# Side-chain swaps in a minibinder against a SnoaL-like domain protein

The target was a SnoaL-like domain protein from Burkholderiaceae.

Target sequence: MSNEANLAASMACTATVFEFFRCLDERTHEKALSLFAPDGVWYRNGDELRGRESIGEALAARPDSRRTFHAVCNPLVSLADANHAEVRFFLMAFEAQRTDAASASPMTPSAVRRCVDTLTFDGQRWLIASKSSERHLPFV

Starting minibinder: SKKVIDNFELLSVSAKDSELEEGDYLKITALFRNKKTGKEVEVKVYIYKNYAEDDKGLKLRYKAAAVVSAGATEEEKELAKELKQLILDKLNG

All structures and binding outcomes were computed, and none was checked by experiment.

## 1. K44S

The binder's K44, on strand 3, lay against target D47 and formed a salt bridge with it. Swapping it for serine left predicted binding unchanged. S44 made no stable target contact, suggesting that the bridge was dispensable, perhaps because binder K27 also paired with D47. The starting design remained the current lead.

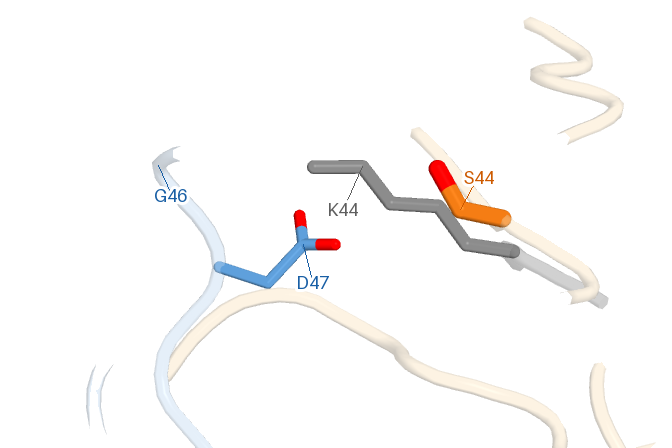
K44S beside G46 and D47, with the old side chain gray, the new one orange and target residues blue. Only one of the repeated predictions is pictured each time, with dashes for its possible hydrogen bonds; only those that persist from model to model count as bonds in the text.

## 2. L20I

On binder strand 1, L20 rested against target P138. With its isomer isoleucine, computed binding held steady. I20 only grazed target S110, and binder E21 exchanged its salt bridge to target R113 for contact with S110. The P138 contact apparently mattered little.

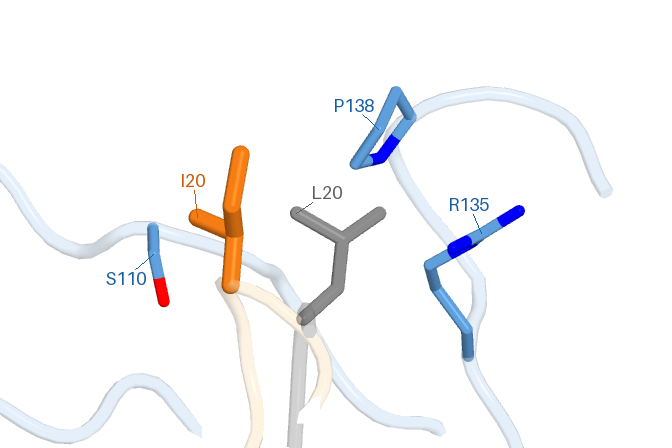
L20I with target S110, R135 and P138.

## 3. Y46L

Y46, on binder strand 3, touched target N45 and D47 and hydrogen-bonded to the latter. The predicted effect of leucine was neutral. L46 scarcely reached D47, so neither the ring nor its hydroxyl seemed essential in this setting.

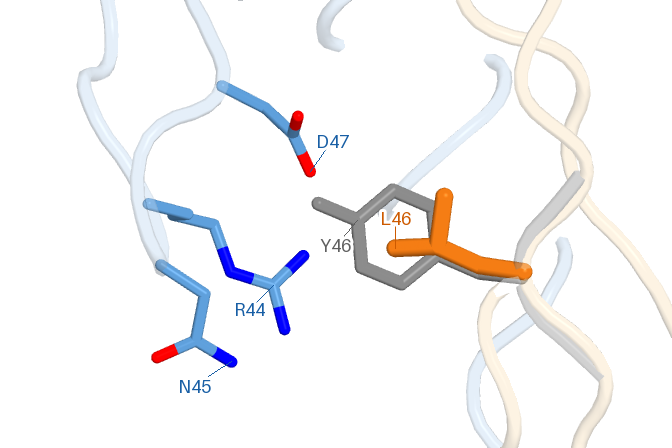
Y46L near target R44, N45 and D47.

## 4. V67G

V67G removed a side chain on binder strand 6 that made hydrophobic contact with target L49. Computed binding went down. Glycine merely brushed target D47, and binder A65 and A66 lost their hold on target E57, despite new contacts elsewhere. Valine probably both covered L49 and stiffened the strand, which flexible glycine could not do.

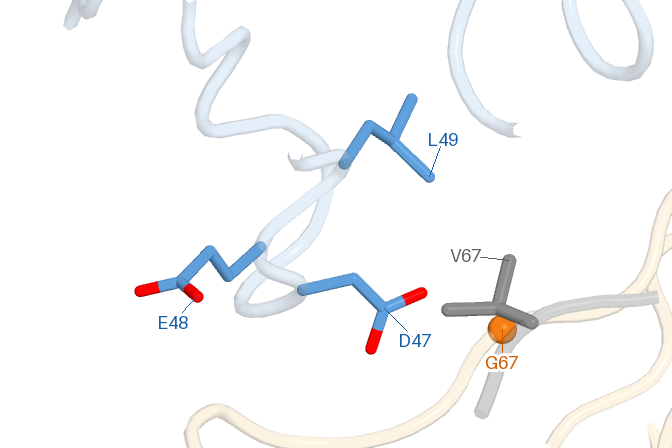
V67G with target D47, E48 and L49.

## 5. E22Q

The binder loop residue E22 hydrogen-bonded to target H70. Its uncharged counterpart, glutamine, brought neither a predicted gain nor a loss. Q22 settled against target A93 instead, implying that the charge contributed little in this arrangement.

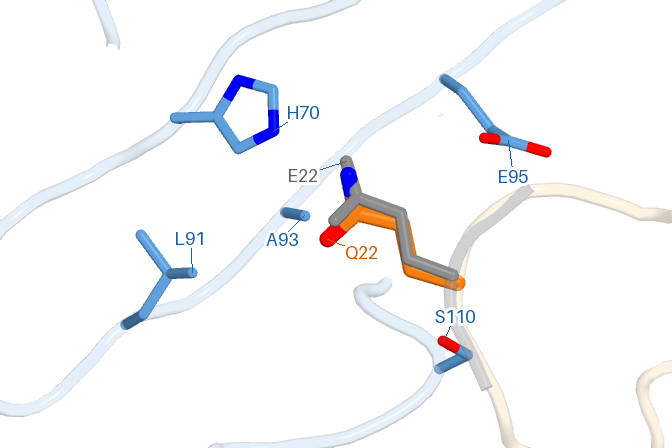
E22Q near target H70, A93 and E95.

## 6. N50R

In another binder loop, N50 sat against target P63 and hydrogen-bonded to the backbone of D64 and S65. Arginine produced a large predicted loss. The variant could not be placed reliably on the target, leaving its contacts unknown. A long, charged side chain plausibly did not fit where compact asparagine met the backbone.

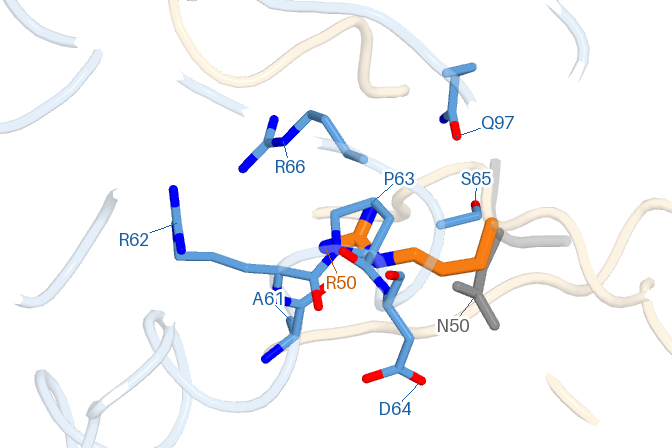
N50R laid onto the earlier design's pose, near target P63, D64 and S65.

## 7. K49Q

The neighbouring binder residue, K49, made a backbone hydrogen bond with target Q97. Predicted binding was unchanged by glutamine. Q49 kept the bond, as expected for an interaction that did not appear to need the lysine side chain.

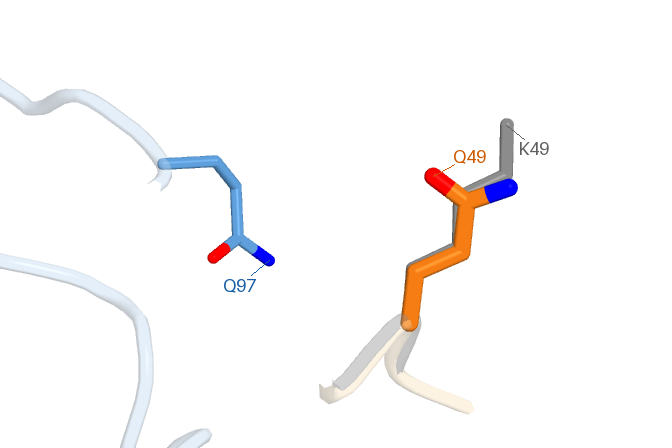
K49Q beside target Q97.

## 8. E21S

E21S shortened and neutralized a binder loop residue that formed a salt bridge with target R113. Computed binding stayed about level. Serine hydrogen-bonded to R113 and touched target A111, which may have compensated for the missing charge pair.

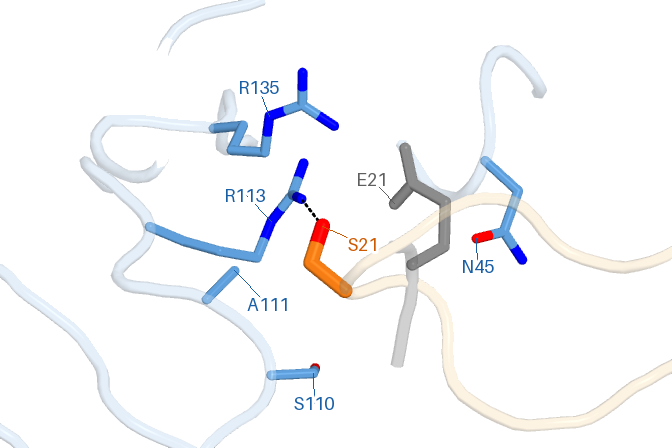
E21S with target A111 and R113.

## 9. Y51Q

On binder strand 4, Y51 lay across target S65, Q97 and T99, with a backbone hydrogen bond to S65. The swap to glutamine reduced predicted binding. Q51 retained the S65 and T99 contacts but left Q97, which also lost its bond to binder K49. Farther away, binder K27 released target N45 and D47. The broad aromatic ring likely helped seat this region against Q97.

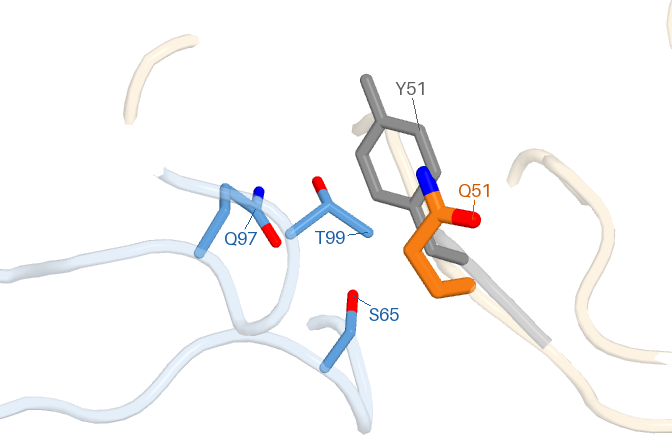
Y51Q among target S65, Q97 and T99.

## 10. D24S

D24, on binder strand 2, made only glancing contact with target E95. Serine had no appreciable predicted effect. S24 was equally peripheral, which probably explained why removing an acid near another acid brought no benefit.

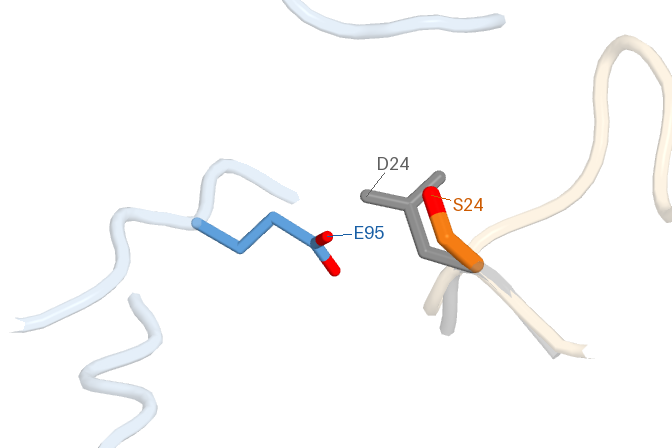
D24S beside target E95.

## 11. E22A

E22A trimmed the binder loop glutamate that bonded to target H70 down to a methyl group. Predicted binding was essentially unchanged. Alanine just skimmed target E95 and S110, further evidence that the H70 bond was expendable.

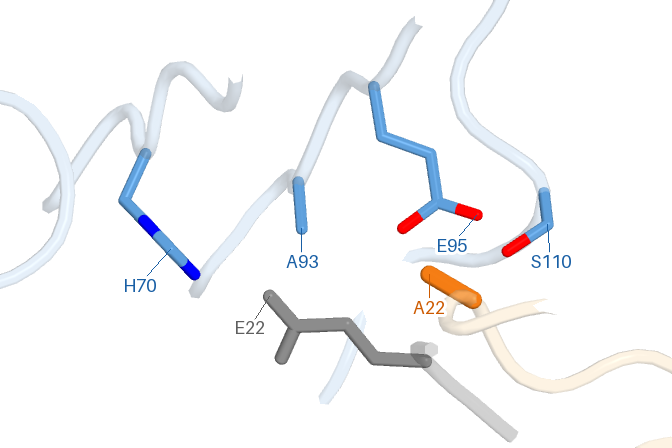
E22A near target H70, E95 and S110.

## 12. N50Q

N50Q added a methylene to the binder loop amide that engaged target P63, D64 and S65. The predicted effect was negative. Q50 still touched P63 and bonded to the D64 backbone, but the S65 bond disappeared, as did binder K63's salt bridge to D64. Together with the arginine result, this suggested that the site required asparagine's short reach.

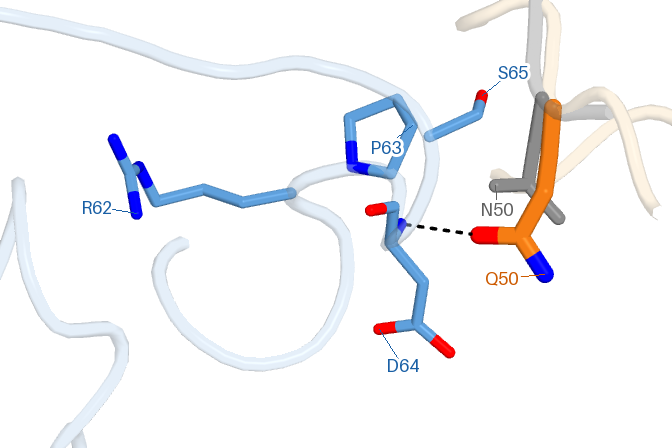
N50Q with target P63, D64 and S65.

## 13. L20E

L20E put an acid on binder strand 1, where leucine had contacted target P138. Computed binding barely moved. E20 made a backbone hydrogen bond with target S110, but its carboxylate found no salt-bridge partner, so the exchange was apparently even.

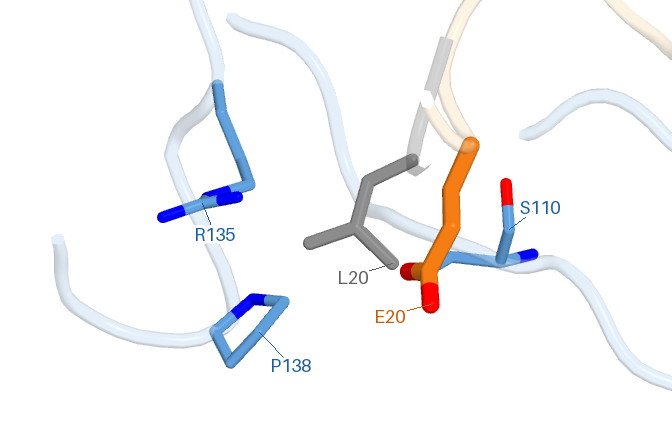
L20E near target S110, R135 and P138.

## 14. K44R

Binder K44, the strand 3 partner of target D47, was swapped for arginine. The predicted effect was negligible. Arginine preserved both the close contact and the salt bridge, consistent with a tolerant position. The starting design was still the current lead.

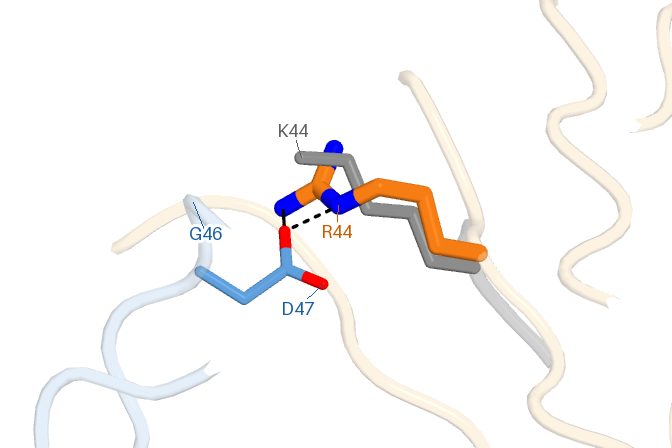
K44R beside target G46 and D47.

## 15. L20D

L20D replaced the binder's strand 1 leucine, next to target P138, with aspartate. Predicted binding improved, and this variant became the current lead. D20 formed a salt bridge with target R44. Binder E19 gained a backbone hydrogen bond with target N45 and a salt bridge with R113, while binder E21 bonded to target W42.

The acidic segment appeared to have shifted toward an arginine-rich patch. Because glutamate had given no predicted gain, aspartate's shorter length or backbone preferences probably mattered along with its charge.

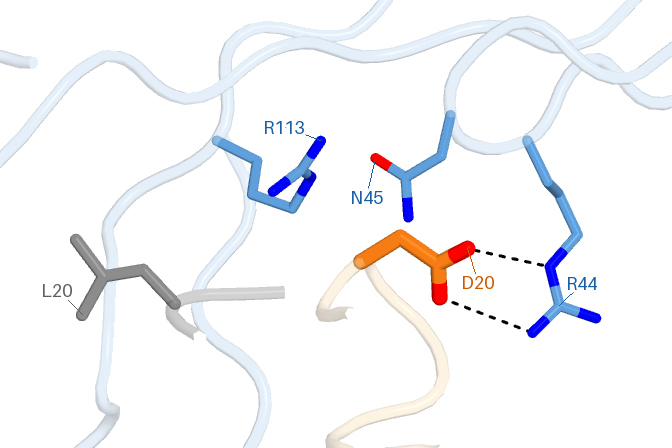
L20D with target R44, N45 and R113, the old binder laid onto the new pose.

## 16. K49E

With L20D retained, K49E reversed the charge of the binder loop residue that shared a backbone hydrogen bond with target Q97. Computed binding went up, making this the current lead. E49 kept the same bond, so local contacts did not explain the result. Elsewhere, binder E19 gained a backbone bond with target R113, binder D20 pressed against target R44, and binder E21 met target F21 while losing its R113 bridge. Since glutamine had been neutral in the starting design, added negative charge may have suited this basic surface.

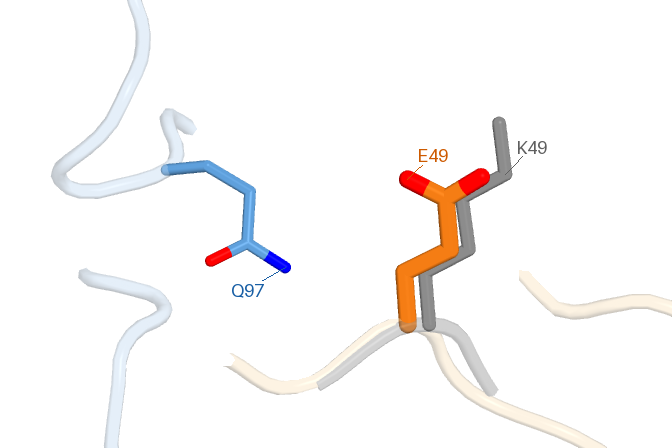
K49E beside target Q97.

## 17. E22Q

In the current lead, binder loop residue E22 lay against target W42 and formed salt bridges with R44, R62 and R66. Swapping it for glutamine now caused a large predicted loss. Q22 stayed beside W42 and R44 and hydrogen-bonded to R62, but the salt bridges vanished. The same swap had been tolerated earlier, so the charge probably became important only once arginines surrounded it.

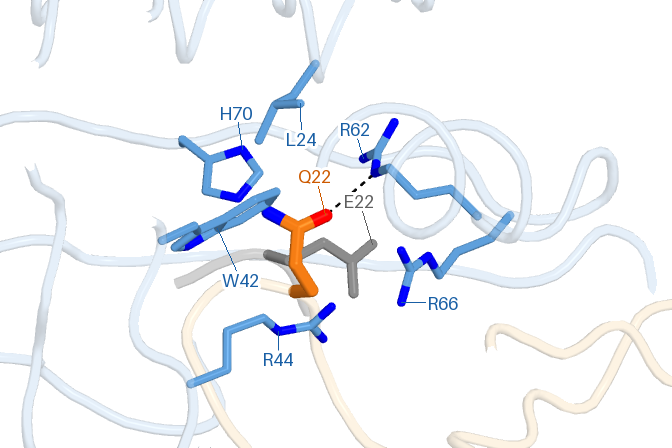
E22Q among target W42, R44, R62 and R66.

## 18. Y46R

On strand 3 of the current lead, Y46 contacted target R44 and hydrogen-bonded to target D47. With arginine there, computed binding went down sharply. R46 paired with D47 and bonded to the R44 backbone, but brought its positive charge close to R44's own. Binder E22 also lost its bridge to R44. As leucine had been tolerated, albeit in the starting design, repulsion seemed a likelier cause than removal of the ring.

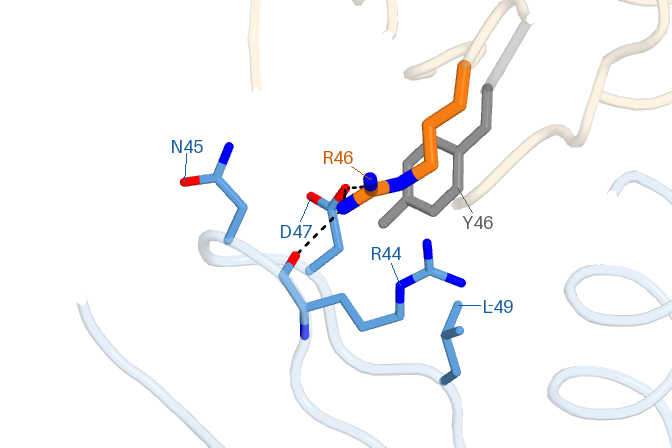
Y46R near target R44, N45 and D47.

## The final design and what the target favored

The best design carried L20D and K49E, which together gave a large predicted gain over the start and a confidently modelled interface.

Final minibinder: SKKVIDNFELLSVSAKDSEDEEGDYLKITALFRNKKTGKEVEVKVYIYENYAEDDKGLKLRYKAAAVVSAGATEEEKELAKELKQLILDKLNG

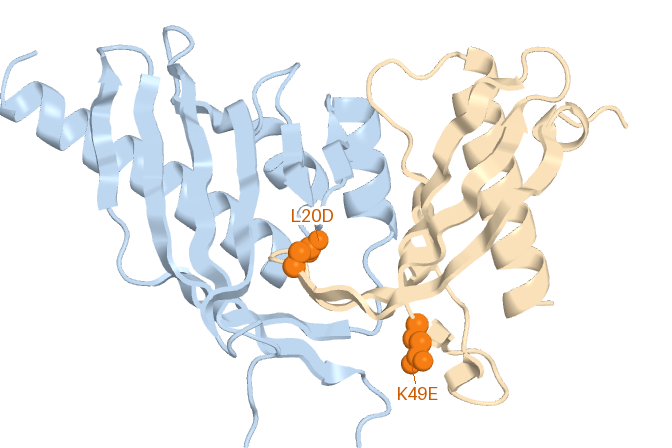
The final complex, with the target pale blue, the binder pale orange and the swapped side chains D20 and E49 as orange spheres.

The predictions favored an acidic stretch at binder positions 19–22 facing target R44, R62, R66 and R113. Aspartate was preferred at 20 and, in the resulting arrangement, a charged glutamate at 22. Glutamate was also favored at 49, for less certain reasons.

Elsewhere on the binder, they favored a short amide at 50 to meet the target's D64–S65 backbone, an aromatic ring at 51 against target Q97, and a hydrophobic, strand-forming residue at 67 against target L49. Binder positions 21, 24 and 44 tolerated the swaps tried, though only the starting design was examined.

The predictions argued against lengthening binder residue 50, removing the ring at 51, placing glycine at 67, neutralizing 22 once it sat among arginines, or putting a positive charge at 46 beside target R44.